# Interface substitutions in a minibinder against a DUF3788 protein

The starting design was a 76-residue, four-helix minibinder that laid its second helix across the strands of its target, a DUF3788 domain-containing protein from Prolixibacteraceae. All structures and binding effects described here were computed, not measured.

Target sequence: MFETEILQFNFIKTNSKIMETSFFTDLTKIPGNDDLKIAIGDFFPMWMEIRDFTFEKYQLAIEEWFVSVKKFGWCYRIKDKKRAIIYLSPRIGYFIVSMVFGQKATDQILVSDISDSIKTDLMNSKVYMEERVVRIDVHDKQLLPDIKKLVEIKIAN

Starting binder sequence: MSRRERRREIREFFREFRDSDPYHQFLLFLGEFDPEDEDFEEDLEELLERFQEALREAGIDVPIEDLEYLARYLIR

Predicted structure:
Amino acid sequence: MFETEILQFNFIKTNSKIMETSFFTDLTKIPGNDDLKIAIGDFFPMWMEIRDFTFEKYQLAIEEWFVSVKKFGWCYRIKDKKRAIIYLSPRIGYFIVSMVFGQKATDQILVSDISDSIKTDLMNSKVYMEERVVRIDVHDKQLLPDIKKLVEIKIAN
Amino acid sequence: MSRRERRREIREFFREFRDSDPYHQFLLFLGEFDPEDEDFEEDLEELLERFQEALREAGIDVPIEDLEYLARYLIR
Repeated sequence: MFETEILQFNFIKTNSKIMETSFFTDLTKIPGNDDLKIAIGDFFPMWMEIRDFTFEKYQLAIEEWFVSVKKFGWCYRIKDKKRAIIYLSPRIGYFIVSMVFGQKATDQILVSDISDSIKTDLMNSKVYMEERVVRIDVHDKQLLPDIKKLVEIKIAN
Repeated sequence: MSRRERRREIREFFREFRDSDPYHQFLLFLGEFDPEDEDFEEDLEELLERFQEALREAGIDVPIEDLEYLARYLIR
């Protein structure tokens, strides 16, 4: 009886954390690159290449870690003066790329040579007054060329 | 101004302000919410407070009830 109640509580709490949060949930400590490397493992070089490519294409950009809803923890973004170009969310052994596209950028994505799976996900995404949120769970390093093309299209629009 | 007119003005304002940091940050997290989760109303309230705060930093003052209307309009 007592053991069962403890195990159920721990299971529920652990599942909520994994499903809903950044790897970095300590709101008093901004993540560093060593922390990030531990969190996302073999995908750390890809994260850095996306970052470096974004700054190459828009040198005046600003990078930052931020918290919105506290229970979701730290998220990372690279932004210009107007809006974020790209959001990166660390997970255990991978990360999530998120980008917001208006209709003009969406139309450019659809006529590009970006992978059909990304185009399909984009067209199936919910539309928020002409804005679409693209979410890419980065489990495959072959996604890098597509993410670079998405960054170029975002910056151009 | 009637409630219907105010709601239309909020939609039109954010349609024009749609390519902006406060709005994009708001959409990023709103899209992760499941309206059927038991925590949804609590999470939405926190997100709306962050959205209002981000708008104020950009010099835009919108009452929380208008932002709540917008959020519920968007997730329909």

Along helix 2, binder Asp21 paired with target Arg77 and Lys79, binder Leu28 and Phe29 lay against aromatic side chains, and binder Glu32 paired with target Arg135. Helices 1 and 4 met the target loop around Met129, while helix 3 followed target Ser68 to Lys71. Each round applied three binder substitutions to the current lead, initially this design.

## 1. Tyr23, Phe29 and Arg50

Changing tyrosine 23 to glutamate, phenylalanine 29 to leucine and arginine 50 to leucine was predicted to diminish binding greatly. Leu29 kept target Phe72 but no longer reached Phe66 or Ser68. Binder Glu23 lost the tyrosine's hydrogen bond to the target Tyr128 backbone and put negative charge beside Glu131. Reduced packing and repulsion may both have contributed.

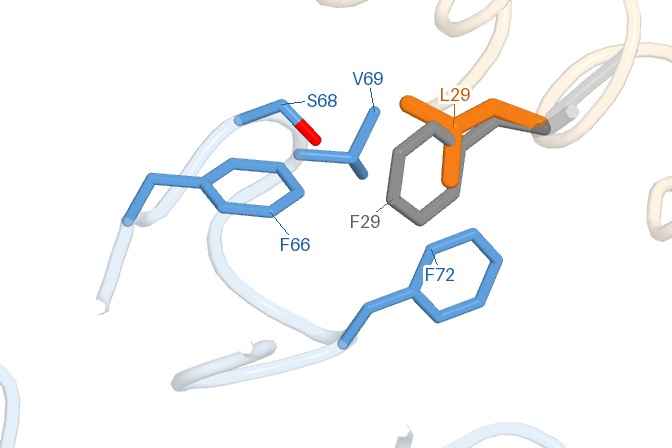
Phenylalanine 29 to leucine, with the old side chain gray, the new one orange, and target Phe66, Ser68, Val69 and Phe72 blue. Here and below, any dashes link polar atoms that lie close in one sampled model; the discussion ignores those that don't recur across predictions.

## 2. Arg11, Leu27 and Glu46

With arginine 11 to glutamate, leucine 27 to phenylalanine and glutamate 46 to glutamine, the design was predicted to bind far more weakly. Leu27 had touched target Tyr128 and Glu131, whereas the bulkier ring met only Tyr128, suggesting a poorer fit. Binder Gln46 lost contact with target Val69, while binder Glu11 stayed against target Met129.

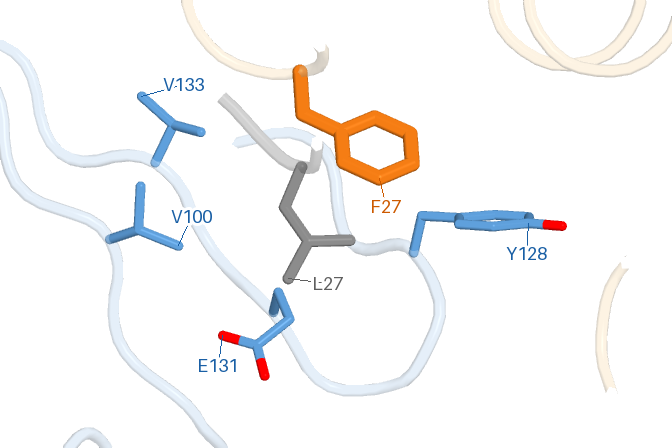
Leucine 27 to phenylalanine beside target Val100, Tyr128, Glu131 and Val133.

## 3. Phe14, Arg15 and His24

Together, phenylalanine 14 to methionine, arginine 15 to tyrosine and histidine 24 to lysine were expected to hurt considerably. Lys24 retained target Val100 but lost the histidine's packing against Arg83 and hydrogen bond to Glu131. Binder Met14 settled against target Met129, the new tyrosine found no steady partner, and binder Arg18 lost its salt bridge to target Glu131.

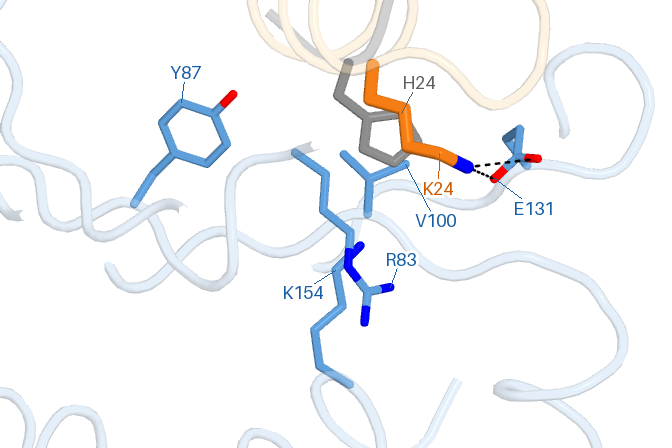
Histidine 24 to lysine among target Arg83, Tyr87, Val100 and Glu131.

## 4. Phe14, Asp21 and Asp39

The combination of phenylalanine 14 to tyrosine, aspartate 21 to tyrosine and aspartate 39 to glutamate was predicted to boost binding, and it became the current lead. Phe14 had only grazed target Met129; tyrosine lay against Met129 and Glu130 and hydrogen-bonded to Glu131. Binder Tyr21 traded two salt bridges for packing against target Arg77, Lys79 and Ala84, plausibly because long basic side chains offer a good surface for a ring. Binder Glu39 preserved the salt bridge to target Lys71, and binder Arg7 and Ile10 newly reached target Met129. No single substitution could be credited.

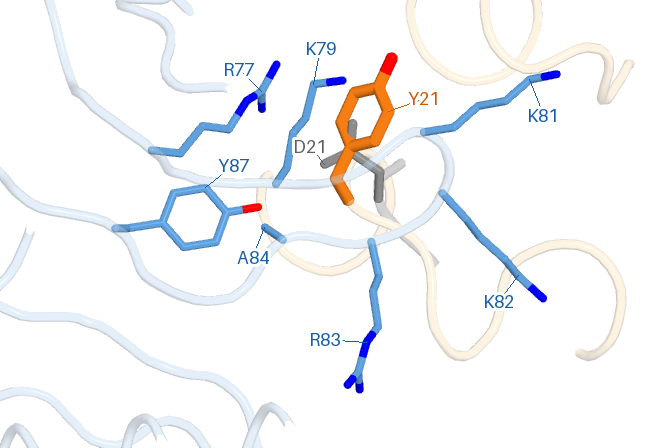
Aspartate 21 to tyrosine with target Arg77, Lys79, Lys82, Arg83 and Ala84.

## 5. Gln25, Glu32 and Asp43

Predicted binding was about the same after glutamine 25 to aspartate, glutamate 32 to serine and aspartate 43 to glutamate, so the current lead stood. Asp25 replaced a hydrogen bond to target Arg77 with a salt bridge. Binder Ser32 exchanged the bridge to target Arg135 for contacts with Glu20 and Phe72, and binder Glu43 still paired with target Lys71. Gains and losses may have balanced.

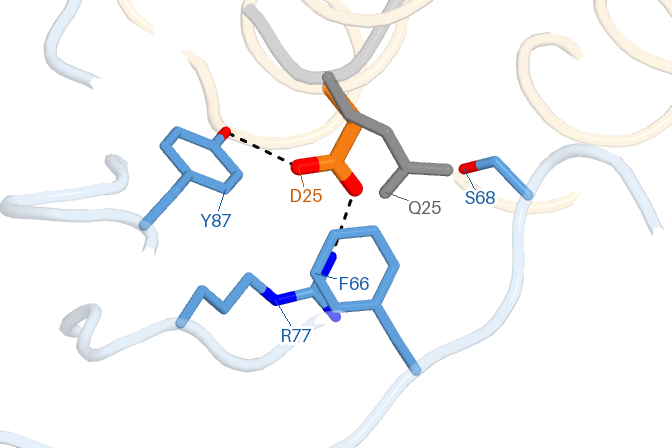
Glutamine 25 to aspartate near target Phe66, Ser68, Arg77 and Tyr87.

## 6. Ser20, Gln25 and Asp43

Changing serine 20 to leucine, glutamine 25 to aspartate and aspartate 43 to glutamate was expected neither to help nor to hurt, and the set was not kept. Leu20 rested against target Lys82, which serine had scarcely reached. Binder Asp25 again paired with target Arg77 but gave up glutamine's hydrogen bond to target Ser68, perhaps an even exchange.

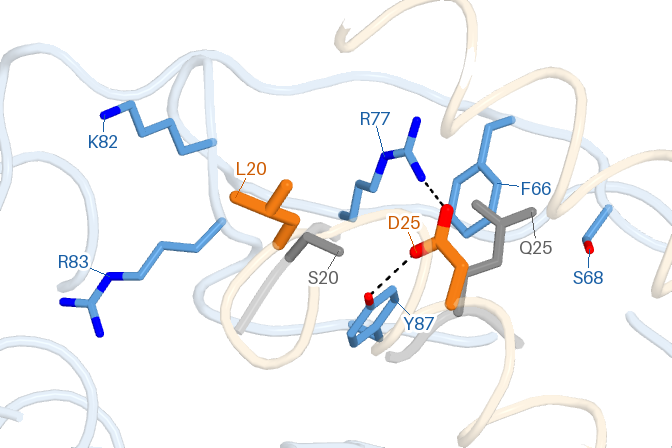
Glutamine 25 to aspartate and serine 20 to leucine with target Arg77, Lys82 and Tyr87.

## 7. Arg18, Leu74 and Arg76

A variant carrying arginine 18 to tyrosine, leucine 74 to valine and arginine 76 to phenylalanine was much less likely to bind, by the model. Tyr18 could not maintain the salt bridge to target Glu130. The binder's shorter Val74 kept target Met129 but lost Tyr128 and a backbone hydrogen bond to Lys126. Binder Phe76 stayed peripheral, offering little apparent compensation.

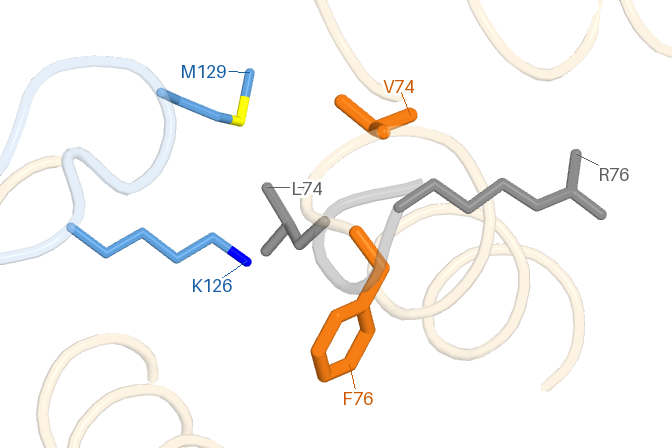
Leucine 74 to valine and arginine 76 to phenylalanine near target Lys126 and Met129, with the old binder overlaid on the new pose.

## 8. Arg18, Ser20 and Asp34

This round introduced arginine 18 to tryptophan, serine 20 to valine and aspartate 34 to asparagine, and was predicted to diminish binding sharply. Two salt bridges disappeared, from binder Arg18 to target Glu130 and from binder Asp34 to target Lys17. The tryptophan's packing against target Gly102 and Glu131 apparently did not replace them, and binder Val20 made little contact.

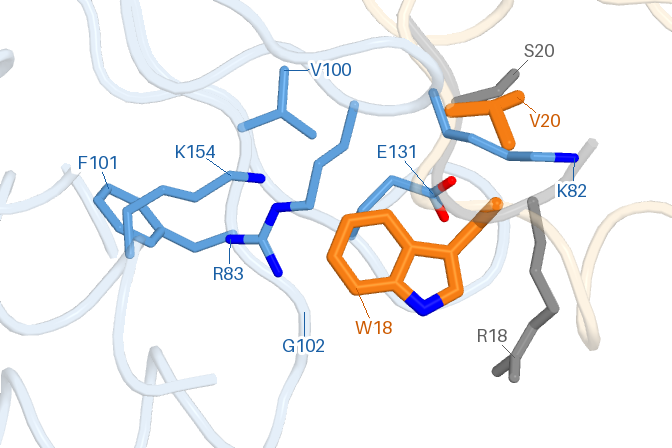
Arginine 18 to tryptophan and serine 20 to valine beside target Lys82, Arg83, Gly102 and Glu131.

## 9. Tyr21, Gln25 and Phe33

After tyrosine 21 to arginine, glutamine 25 to asparagine and phenylalanine 33 to tyrosine, the design was predicted to bind much more weakly. Arg21 gained hydrogen bonds to the target backbone but brought positive charge close to target Arg77 and Lys79, probably causing repulsion. Binder Asn25 kept only the hydrogen bond to target Ser68, while binder Tyr33 remained against target Phe72.

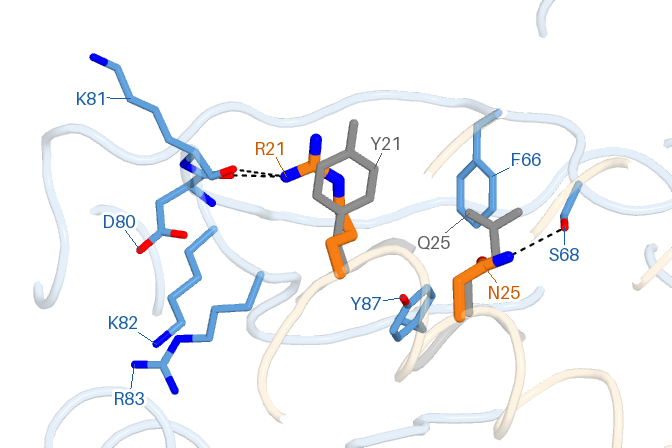
Tyrosine 21 to arginine and glutamine 25 to asparagine with target Ser68, Asp80, Lys81, Lys82 and Arg83.

## 10. Tyr14, Arg18 and Leu27

The substitutions tyrosine 14 to threonine, arginine 18 to asparagine and leucine 27 to methionine were expected to hurt. Thr14 and Asn18 seemed too short to hold the target's acidic loop, losing the hydrogen bond to Glu131 and the salt bridge to Glu130, respectively. Binder Met27 kept leucine's partners and added target Val100.

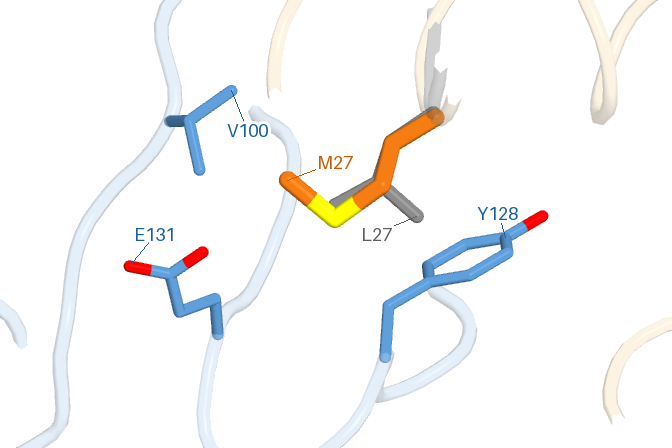
Leucine 27 to methionine beside target Val100, Tyr128 and Glu131.

## 11. Phe29, Leu47 and Arg76

By the model, phenylalanine 29 to tyrosine, leucine 47 to lysine and arginine 76 to lysine made binding far less likely. Phe29 had nestled among target Phe66, Ser68, Phe72 and Cys75. Tyrosine instead hydrogen-bonded to target Ser89, suggesting that this largely nonpolar site accommodated a hydroxyl poorly. Binder Lys47 still met the hydrophobic target Val69, and binder Lys76 gained a backbone hydrogen bond to target Lys126.

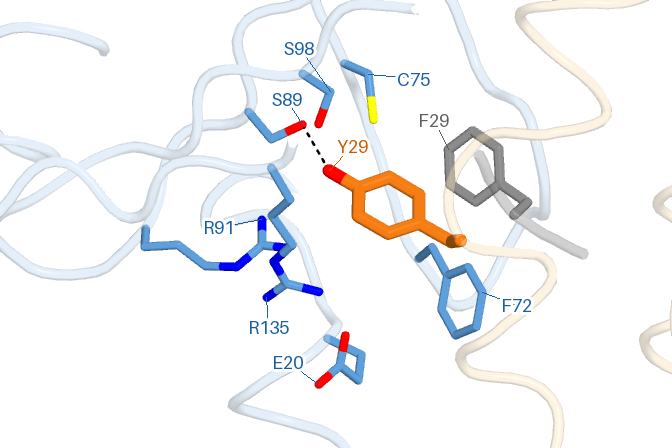
Phenylalanine 29 to tyrosine among target Phe72, Cys75 and Ser89.

## 12. Arg7, Glu39 and Ile75

Weaker binding was predicted for arginine 7 to glutamine, glutamate 39 to aspartate and isoleucine 75 to leucine. Gln7 let go of target Met129, whereas binder Asp39 still paired with target Lys71 and binder Leu75 stayed marginal. Binder Arg7 had also lost its contacts in round 6 without a net penalty, so the contacts did not clearly explain this result.

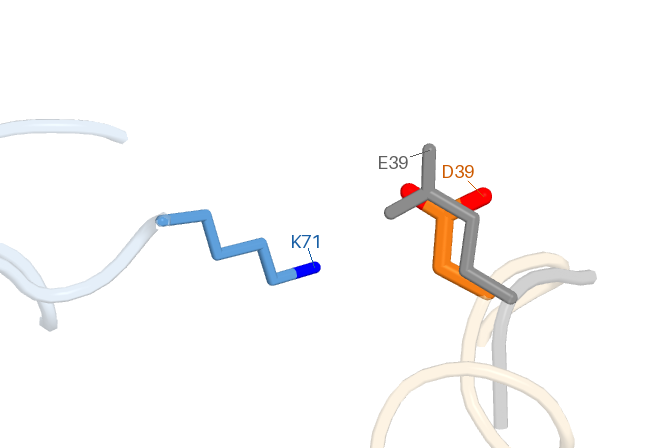
Glutamate 39 to aspartate next to target Lys71.

## 13. Ser20, His24 and Glu32

Combining serine 20 to aspartate, histidine 24 to serine and glutamate 32 to phenylalanine was predicted to diminish binding. Asp20 gained a salt bridge to target Lys82, and binder Ser24 a hydrogen bond to target Tyr87. Binder Phe32 lay against target Glu20, Phe72 and Arg135 but surrendered the Arg135 salt bridge. Round 5 had tolerated that loss, leaving the cause uncertain.

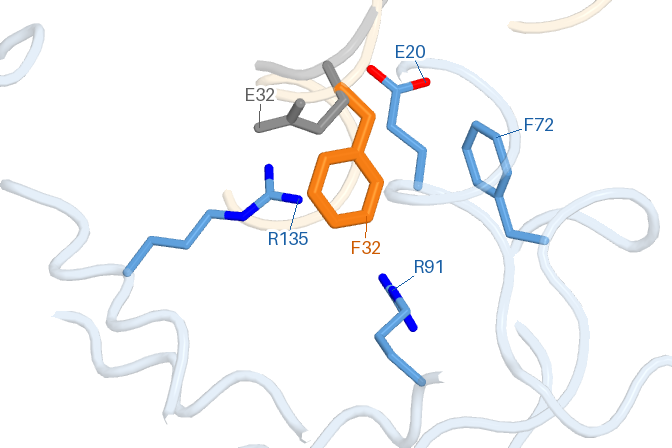
Glutamate 32 to phenylalanine among target Glu20, Phe72, Arg91 and Arg135.

## 14. Asp19, Tyr23 and Leu27

With aspartate 19 to glutamine, tyrosine 23 to methionine and leucine 27 to threonine, the design was far less likely to bind, by the model. The binder could not be placed reliably, so its new contacts were unknown. In the current lead, Asp19 had paired with target Arg83, and binder Tyr23 and Leu27 had both rested against target Glu131.

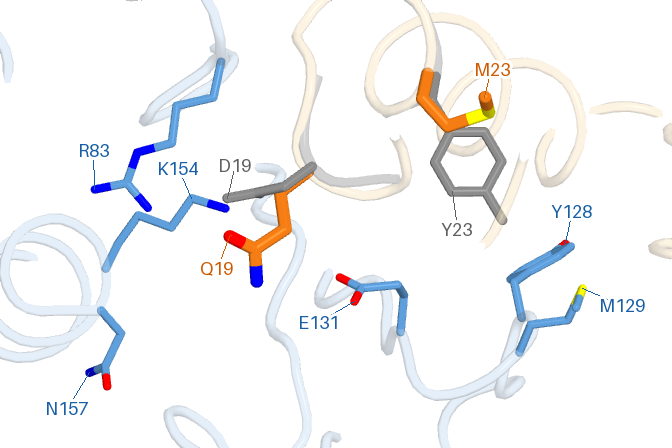
Aspartate 19 to glutamine and tyrosine 23 to methionine with target Arg83, Tyr128 and Glu131.

## 15. Ile10, Asp37 and Leu74

Changing isoleucine 10 to lysine, aspartate 37 to glycine and leucine 74 to isoleucine was expected to hurt severely. Binder positions 10 and 74 both lost their packing against target Met129, suggesting that its hydrophobic cover depended on side-chain shape as well as polarity. Binder position 37 had little contact before and no steady contact afterwards.

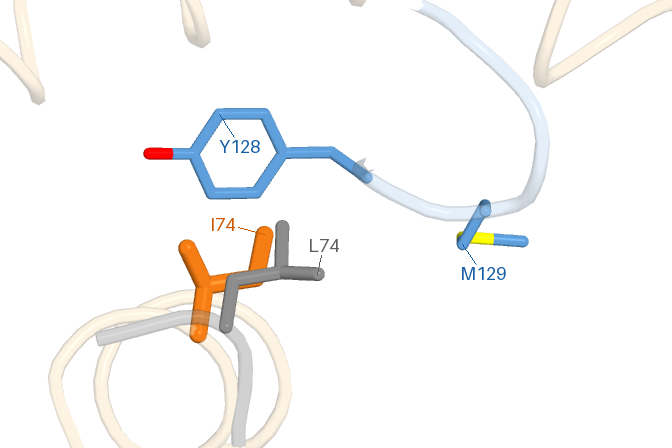
Leucine 74 to isoleucine beside target Tyr128 and Met129.

## 16. Glu39, Glu46 and Leu47

The variant with glutamate 39 to leucine, glutamate 46 to threonine and leucine 47 to phenylalanine was predicted to bind far more weakly. No trustworthy arrangement of the complex emerged. The original residues had held helix 3 against target Val69, Lys70 and Lys71 through packing, a hydrogen bond and a salt bridge, so replacing all three may have undone that attachment.

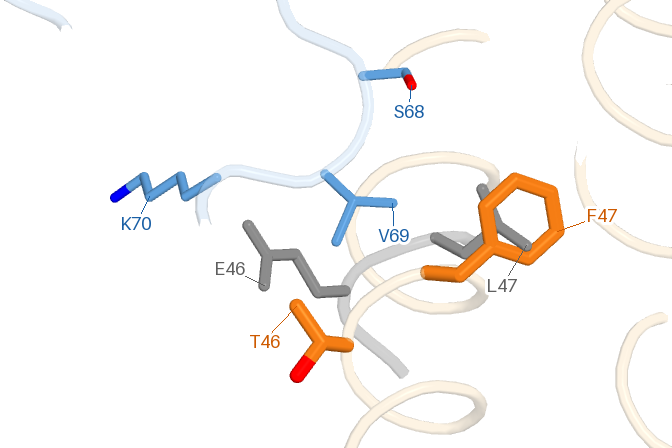
Glutamate 46 to threonine and leucine 47 to phenylalanine with target Ser68, Val69 and Lys70.

## 17. Gln25, Leu28 and Phe33

The variant with glutamine 25 to aspartate, leucine 28 to isoleucine and phenylalanine 33 to valine was predicted to bind more tightly and became the current lead. Asp25 formed a salt bridge with target Arg77 and an added hydrogen bond with Tyr87. Binder Ile28 kept target Tyr87 and Val133 while exchanging Ser98 for the nonpolar Val100, and binder Val33 still touched target Phe72. Since the aspartate had brought no net gain in rounds 5 and 6, better hydrophobic fit may have contributed, although no substitution was tested alone.

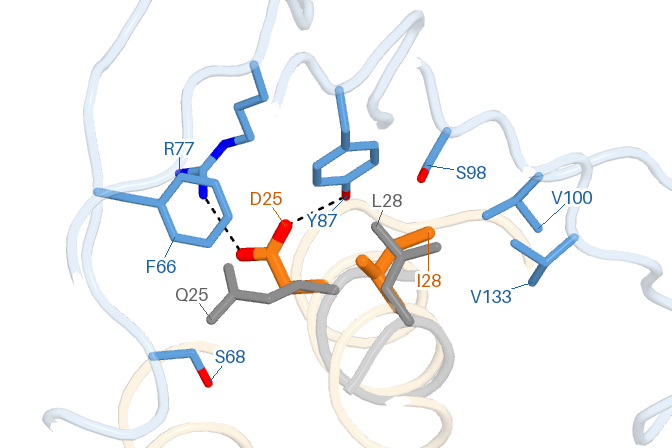
Glutamine 25 to aspartate and leucine 28 to isoleucine with target Arg77, Tyr87, Val100 and Val133.

## 18. His24, Asp25 and Glu32

Introducing histidine 24 to serine, aspartate 25 to glutamate and glutamate 32 to proline was expected to hurt. Ser24 lost packing against target Tyr87, and binder Glu25 lost a hydrogen bond to the same residue while still pairing with target Arg77. Binder Pro32 gave up the salt bridge to target Arg135 and may also have strained the end of helix 2.

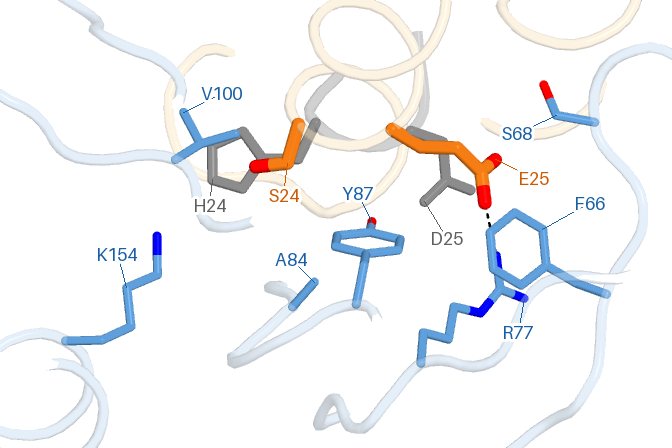
Aspartate 25 to glutamate and histidine 24 to serine near target Arg77, Tyr87 and Val100.

## The resulting design and what the target favored

The round 17 design was the best overall and was predicted to bind far more tightly than the start. It carried Tyr14, Tyr21 and Glu39 from round 4, together with Asp25, Ile28 and Val33.

Final binder sequence: MSRRERRREIREFYREFRDSYPYHDFLIFLGEVDPEDEEFEEDLEELLERFQEALREAGIDVPIEDLEYLARYLIR

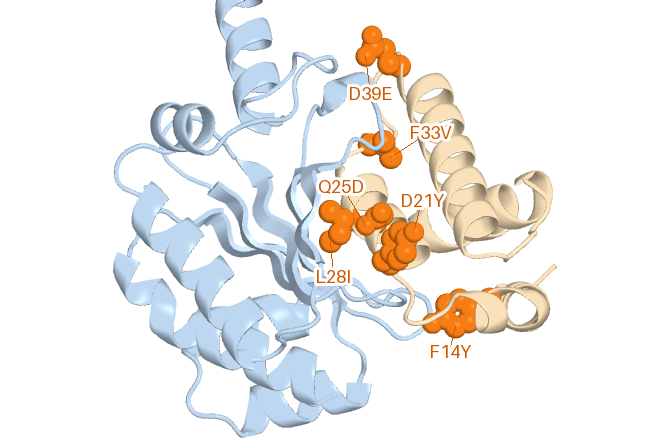
The final complex, with the target pale blue, the binder pale orange, and side chains that differ from the start shown as orange spheres.

Because substitutions came in groups, preferences at single positions remained inferences. On the binder's central helix 2, the predictions favored tyrosine at 21 against the target's basic patch, aspartate at 25 beside target Arg77 and Tyr87, branched aliphatic residues at 27, 28 and 33, and phenylalanine at 29 against target Phe66 and Phe72. Every variant that replaced binder His24 fared worse.

On one flank, the predictions favored binder Ile10 and Leu74 covering target Met129, with binder Tyr14, Arg18 and Tyr23 supplying hydrogen bonds and positive charge to target Glu130 and Glu131. On the other, they favored acidic residues at binder positions 39 and 43 facing target Lys71, and binder Glu46 and Leu47 against target Val69. They disfavored designs that placed positive charge at binder position 21 or negative charge at 23, removed the arginine at 18, shrank or hydroxylated the side chain at 29, or thinned the hydrophobic cover over target Met129.